The target is a JAB domain-containing protein from Alphaproteobacteria.

Target sequence: MQPLIDLYLEGHTVERCGFIFRDGSIVEIDNVHSEPERGFRMDPKQILEHVDNPDLVGTWHTHPGGDPNLSQEDYAGFLSWPHLEHHIVGELRGTPTVESFVIDNGLVLKK

Starting binder sequence: GMSEEELKKKLKKLIVEYFKDDEDIEEKFEEVWEPLAEEIREEGIDPDENIKKLVKKLKKVLTAMFGRR

Predicted starting complex, target first:
Amino acid sequence: MQPLIDLYLEGHTVERCGFIFRDGSIVEIDNVHSEPERGFRMDPKQILEHVDNPDLVGTWHTHPGGDPNLSQEDYAGFLSWPHLEHHIVGELRGTPTVESFVIDNGLVLKK
Amino acid sequence: GMSEEELKKKLKKLIVEYFKDDEDIEEKFEEVWEPLAEEIREEGIDPDENIKKLVKKLKKVLTAMFGRR
């Protein structure tokens, strides 16, 4: 989780996103959303590079200046990847915070 | 067996139908086709098994992780 906090503290105003691997490393995927300060969309070509990697264990994205709570669009996106753990980095009262989510029986649950 | 062009047409038809509410789906499919075709050639997988697995893979990729704060 600290690598995600460190990334968040770089102070970008656009949402950033990517993958997490079993060894704890993270990979950033280009955010190709038309309004990247309000949402994220991972570049499909870069997703293709990682989607079958057996060490892929999770996703992450940031809510710059916002809380790490699950939005409706986050919910839909997470359900498409039900075997991964999903992480949102945001701020709670100005403190960078990571919230983590898993999918159980088609429901997104906070860890 | 099935040519690469025949495979592309089959996959595109299935993907466009699955994402019929996405006006940009054909452009999105074209964007990822060549990287996927290169992967298929490297793996040398049976076309019939590729179709089912590839449709599932494309659904994941073209759903694309997205979200809004």

All structures and binding outcomes described here are computed predictions, not measurements.

## Mutant 1: F66I

In the starting design, which is the first reference, binder Phe66 lies in the C-terminal tail against target Arg41 and Glu73. With isoleucine there, predicted binding is essentially unchanged, and the reference stays. Ile66 touches only Glu73, while binder Glu31 gains a salt bridge to Arg41, which may offset the lost packing.

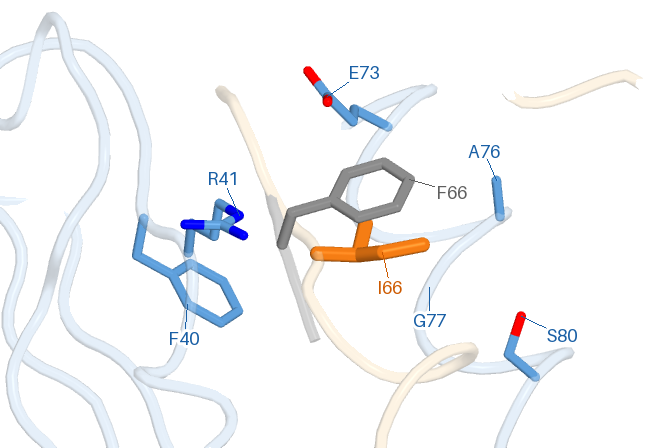
F66I near target Arg41 and Glu73, with the old side chain in gray, the new one in orange and target residues in blue. Here and below, any dashes link polar atoms that lie close in one sampled model; the text follows the consensus of the predictions, so the two can differ.

## Mutant 2: K57S

Lys57, on the binder's third helix, packs against target Leu48, Val51 and Asp52 and pairs with the Asp52 carboxylate. Serine is predicted to impair binding severely. No reliable pose emerges, probably because so short a side chain supplies neither the packing nor the charge.

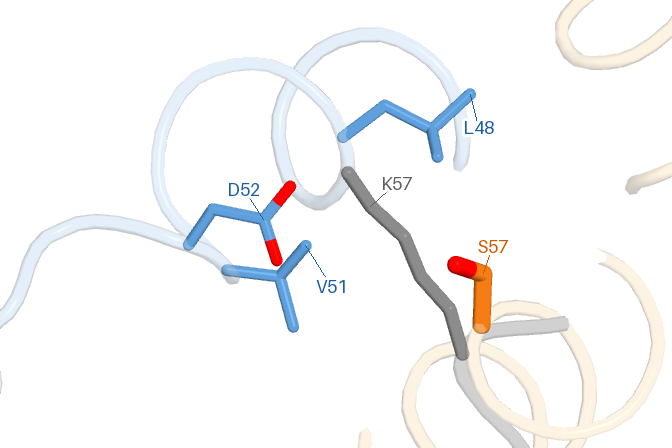
K57S beside target Leu48, Val51 and Asp52.

## Mutant 3: K60H

One turn along, binder Lys60 rests on target Val51. Predicted binding is weaker with histidine. The ring only grazes target Ser80 and Trp81, and binder Phe66 loses contact with target Glu73. Histidine may lack the reach and flexibility to lie along Val51.

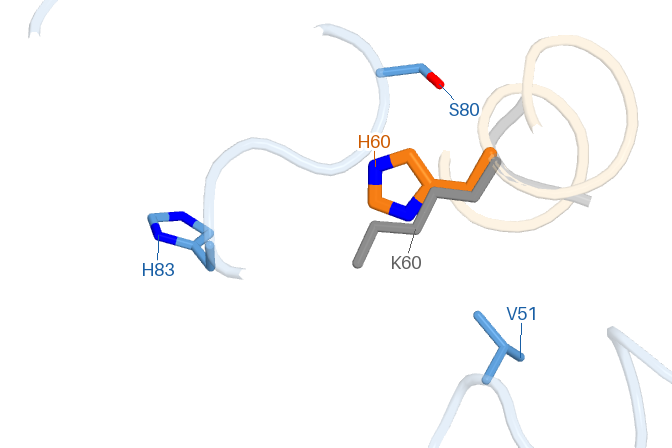
K60H with target Val51, Ser80 and His83.

## Mutant 4: V61R

Binder Val61 sits against Pro44, Ile47 and Leu48 on a target helix. Arginine is predicted to destabilize the complex greatly, leaving the binder without a well-defined position. This nonpolar patch probably cannot accommodate a long, charged side chain.

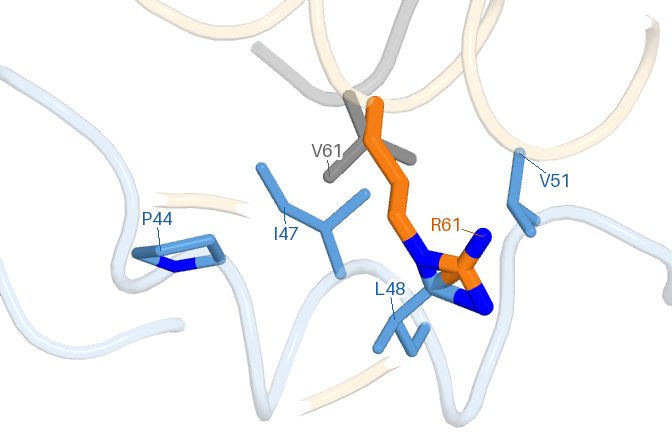
V61R among target Pro44, Ile47, Leu48 and Val51.

## Mutant 5: K57E

This edit reverses the charge of binder Lys57, which contacts target Leu48 and Val51 and forms a salt bridge with Asp52. Predicted binding is far weaker, and the pose becomes uncertain. Glutamate would face the like charge of Asp52 and offer a poor partner to the nonpolar residues.

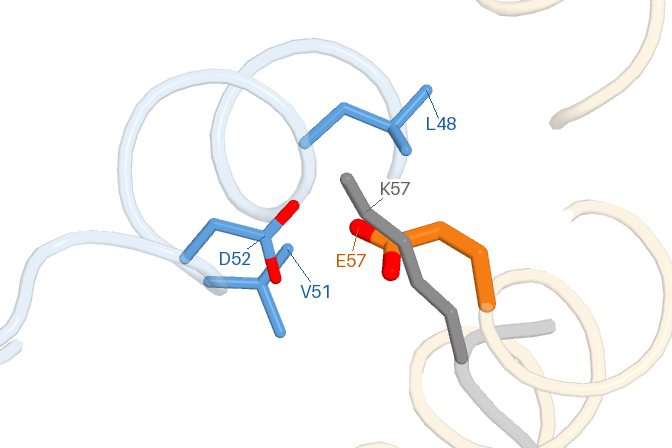
K57E next to target Leu48, Val51 and Asp52.

## Mutant 6: L36F

Leu36, on the binder's second helix, packs against target Leu48. Phenylalanine is predicted to improve binding, and this mutant becomes the reference.

The ring also meets Leu48, but the pose shifts. Binder Asp24 and Glu31 gain salt bridges to target Arg41, and binder Lys60 gains one to target Asp52. Meanwhile, binder Lys57, Met65 and Phe66 leave target Leu48, Trp81 and Arg41, respectively. The benefit may come from this reseating more than from the ring's own contact.

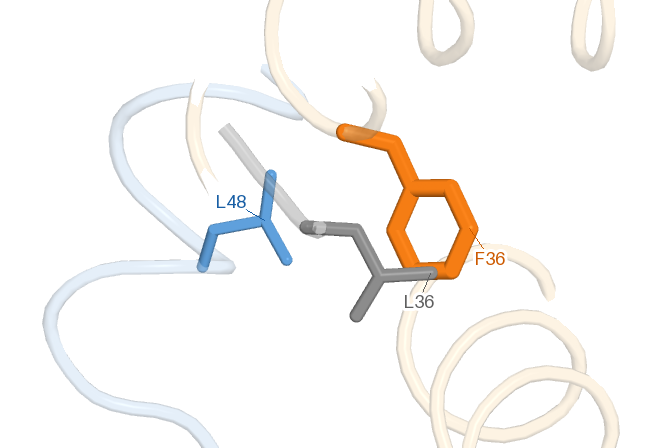
L36F and target Leu48.

## Mutant 7: D22R

Binder Asp22 lies in a loop and has no consistent contact with the target. Arginine here is predicted to impair binding sharply, and no dependable pose is found. Direct contacts do not explain this, though the added positive charge may disturb the loop that carries binder Asp24.

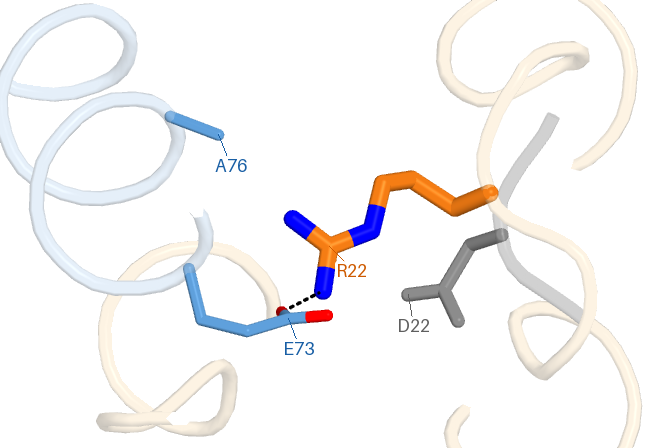
D22R with target Glu73 and Ala76.

## Mutant 8: E31V

Glu31, on the binder's second helix, forms a salt bridge with target Arg41. Valine makes predicted binding much weaker, with no settled placement of the binder. It cannot pair with arginine, and its branching near the backbone may also suit the helix poorly.

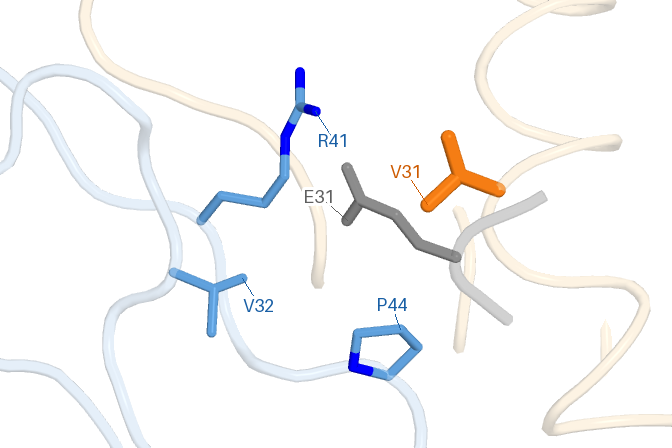
E31V near target Val32, Arg41 and Pro44.

## Mutant 9: D24K

From its loop, binder Asp24 also pairs with target Arg41. A change to lysine is predicted to destabilize the complex severely. The pose is unresolved, plausibly because attraction to Arg41 turns into repulsion.

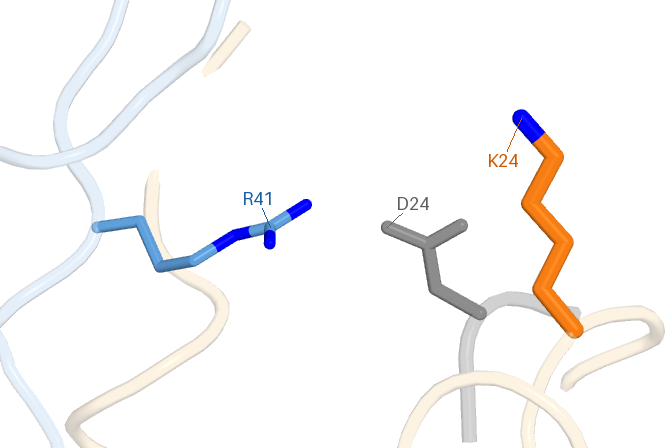
D24K and target Arg41.

## Mutant 10: K57L

In the current reference, binder Lys57 touches only target Asp52, through packing and a salt bridge. Predicted binding is stronger with leucine, so the reference now carries L36F/K57L.

Leu57 gives up Asp52 and packs against target Leu48. Together with the serine and glutamate mutants, this suggests that the position needs nonpolar bulk, which lysine's stem partly supplies. Those mutants lacked L36F, however, and the charge may be dispensable only now that binder Lys60 pairs with Asp52.

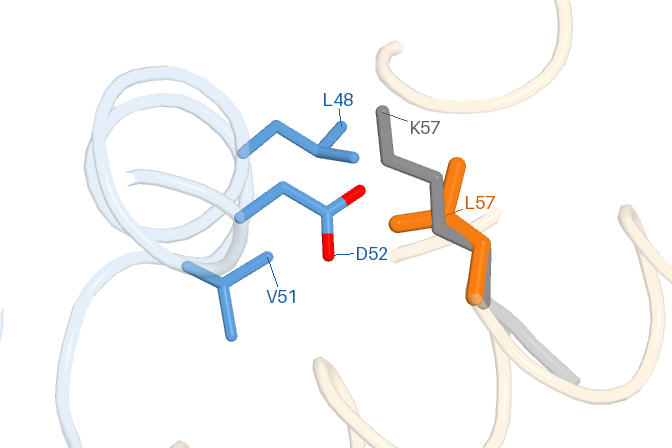
K57L alongside target Leu48, Val51 and Asp52.

## Mutant 11: A64S

Ala64, on the binder's third helix, nestles against target Ile47 and Trp81. Serine is predicted to impair binding greatly, and no trustworthy pose results. The likely cost is a hydroxyl placed in a snug nonpolar site without a hydrogen-bond partner.

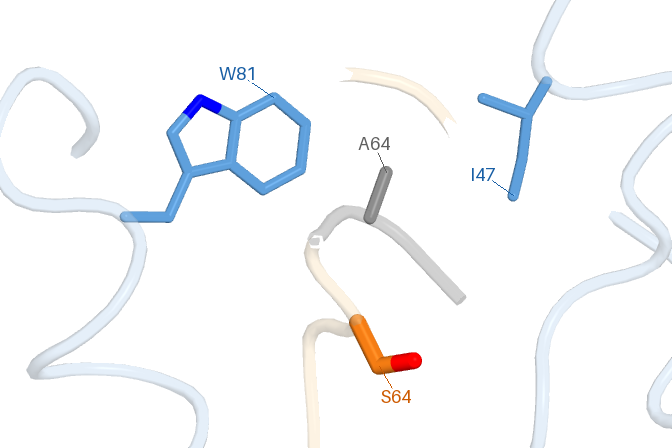
A64S near target Ile47 and Trp81, with the mutant laid onto the reference's pose.

## Mutant 12: K28V

Lys28, on the binder's second helix, lies against target Arg41 even though both are positive. With valine, predicted binding is far weaker and the binder's position is unclear. Removing a like charge is evidently not enough, and lysine may help hold the neighboring acidic residues in place.

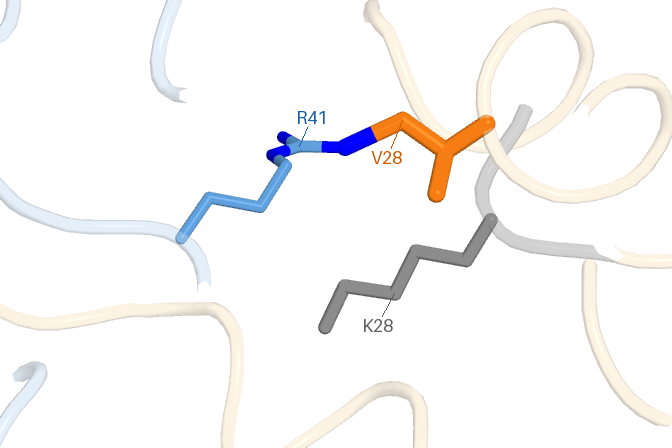
K28V and target Arg41.

## Mutant 13: T63A

Thr63, late in the binder's third helix, contacts target Ser80 and Trp81. Trimming it to alanine is predicted to destabilize the complex. Ala63 reaches only Ser80, and binder Phe66 also loses Trp81, so threonine's extra bulk seems to support packing around the indole ring.

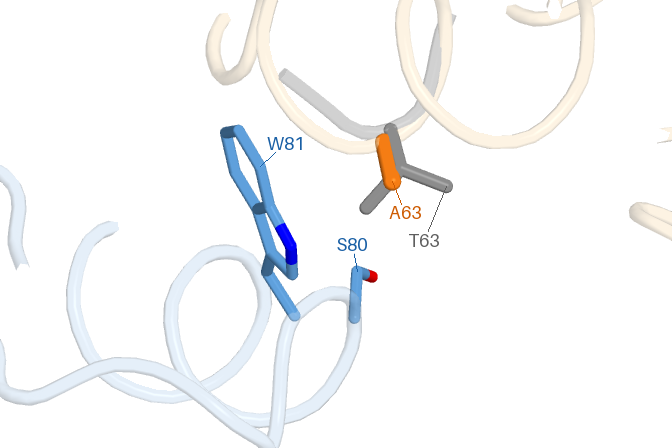
T63A beside target Ser80 and Trp81.

## Mutant 14: G67T

In the binder's tail, the backbone of Gly67 makes hydrogen bonds with the target's Phe40 backbone and with Arg41. Threonine leaves predicted binding much weaker, without a credible pose. This close approach may depend on glycine's small size and conformational freedom.

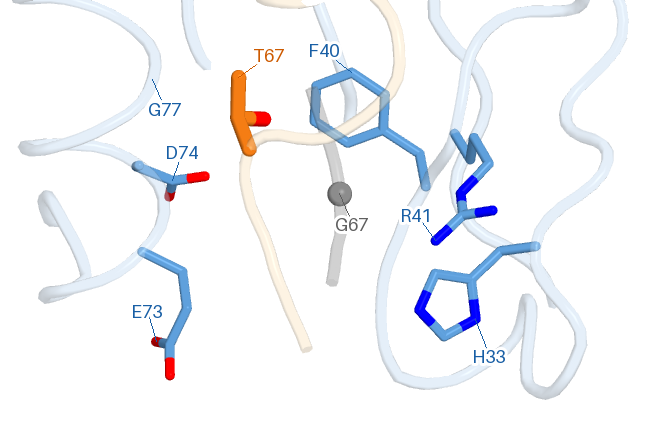
G67T with target His33, Phe40, Arg41, Glu73 and Asp74.

## Mutant 15: P35I

Pro35, within the binder's second helix, touches target Lys45. Isoleucine is predicted to impair binding severely. It keeps Lys45 and adds target Pro44, so the contacts do not account for the result. Proline may give the helix a shape that fits the target.

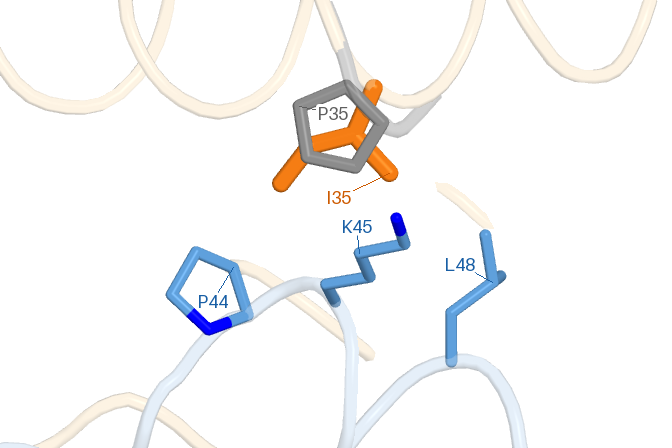
P35I near target Pro44, Lys45 and Leu48.

## Mutant 16: K28M

Here methionine replaces binder Lys28, which rests against target Arg41. The edit is predicted to destabilize the complex greatly.

Met28 packs on target Arg41 and Pro44, but the pose moves. Binder Asp24 and Glu31 lose their salt bridges to Arg41, which pairs with binder Asp22 instead. Binder Leu57 leaves target Leu48, and binder Glu43 nears the like charge of target Asp52. Since valine also fares poorly, lysine's charge may help organize the acidic residues around Arg41.

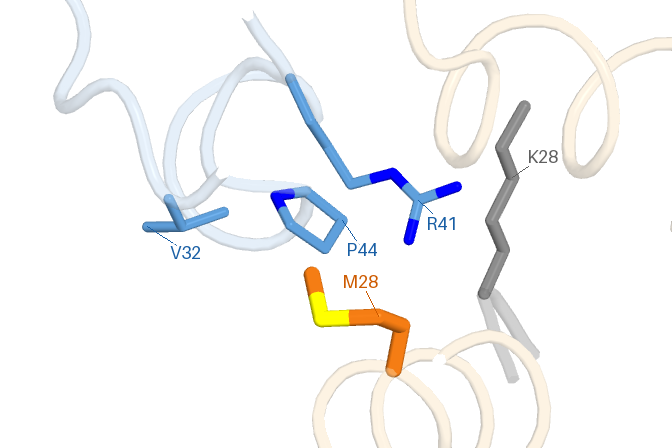
K28M with target Val32, Arg41 and Pro44.

## Mutant 17: P35F

This edit puts an aromatic ring in place of binder Pro35, the neighbor of target Lys45. Predicted binding is far weaker, and no convincing pose is obtained. As with isoleucine, the cause may be added bulk or the loss of proline's backbone geometry.

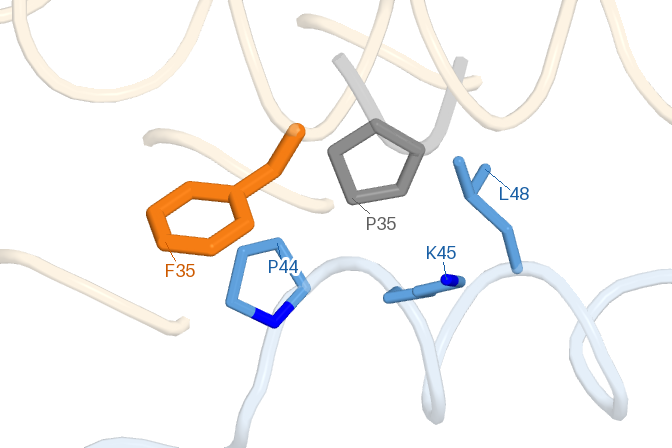
P35F beside target Pro44, Lys45 and Leu48.

## Mutant 18: V32A

Val32, on the binder's second helix, packs against target Pro44. Alanine is predicted to improve binding and joins L36F/K57L in the reference. Ala32 keeps the same partner, so no new contact of its own explains the gain. A methyl group may fit more comfortably, and alanine favors helices more than valine does.

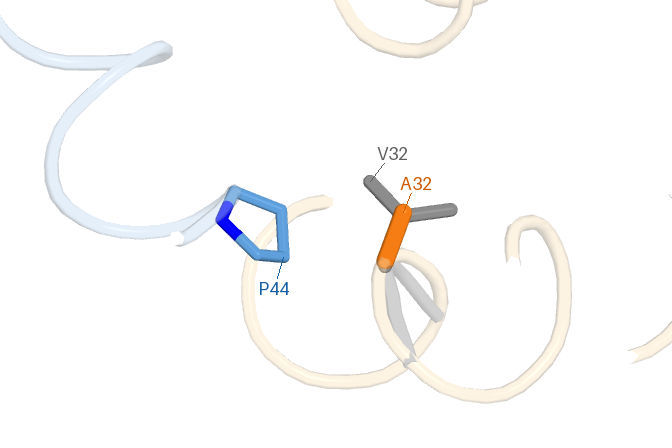
V32A and target Pro44.

## Mutant 19: G67L

In the current reference, the backbone of binder Gly67 forms a hydrogen bond with target His33. Leucine is predicted to impair binding sharply.

Leu67 enters the pocket of target Phe40, Thr59, Gly77, Phe78 and Trp81, which binder Phe66 fills in the reference, and Phe66 picks up target Ala76 and Ser80. Binder Met65 loses its backbone hydrogen bond to target Met42, and binder Ala32 leaves target Pro44. As with threonine, adding a side chain seems incompatible with the tail's preferred path.

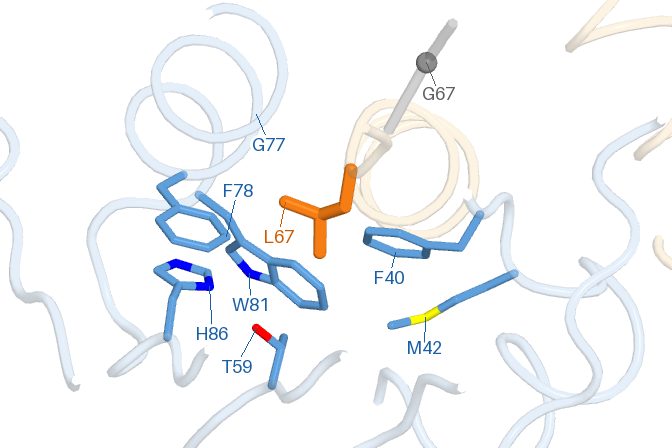
G67L among target Phe40, Met42, Thr59, Gly77, Phe78 and Trp81, with the old binder laid onto the new pose.

## The final design

The best design overall is mutant 18, which carries V32A/L36F/K57L. Its predicted binding is far stronger than that of the starting design, and its interface is modelled with confidence.

Final binder sequence: GMSEEELKKKLKKLIVEYFKDDEDIEEKFEEAWEPFAEEIREEGIDPDENIKKLVKLLKKVLTAMFGRR

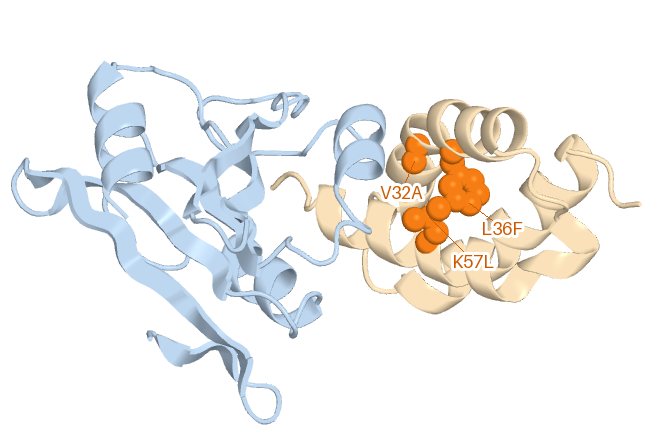
The whole final complex, with the target in pale blue, the binder in pale orange and the side chains that differ from the start as orange spheres.

## What the target wants

The predictions favor close nonpolar packing on the target's Pro44, Ile47, Leu48 and Trp81. The binder supplies it with small alanines at 32 and 64, leucine at 57, valine at 61 and threonine at 63. Phenylalanine is favored at 36, perhaps indirectly, since it has no steady target contact in the final model.

Around this patch, the predictions favor binder Asp24 and Glu31 paired with target Arg41, Lys28 alongside them, Pro35 against target Lys45, and Lys60 paired with target Asp52.

Toward the binder's C-terminus, Met65 makes a backbone hydrogen bond to target Met42, and Phe66 fills the pocket lined by target Phe40, Phe78 and Trp81. Isoleucine at 66 is tolerated in the starting design but untested in this final arrangement. Position 67 favors glycine.

The edits to avoid, on these predictions, are polar or charged replacements at 57, 61 and 64, positive charge at 22 or 24, loss of the acid at 31, and trimming at 63. Replacing Lys28, Pro35, Lys60 or Gly67 is also disfavored, even where the new side chain touches more of the target.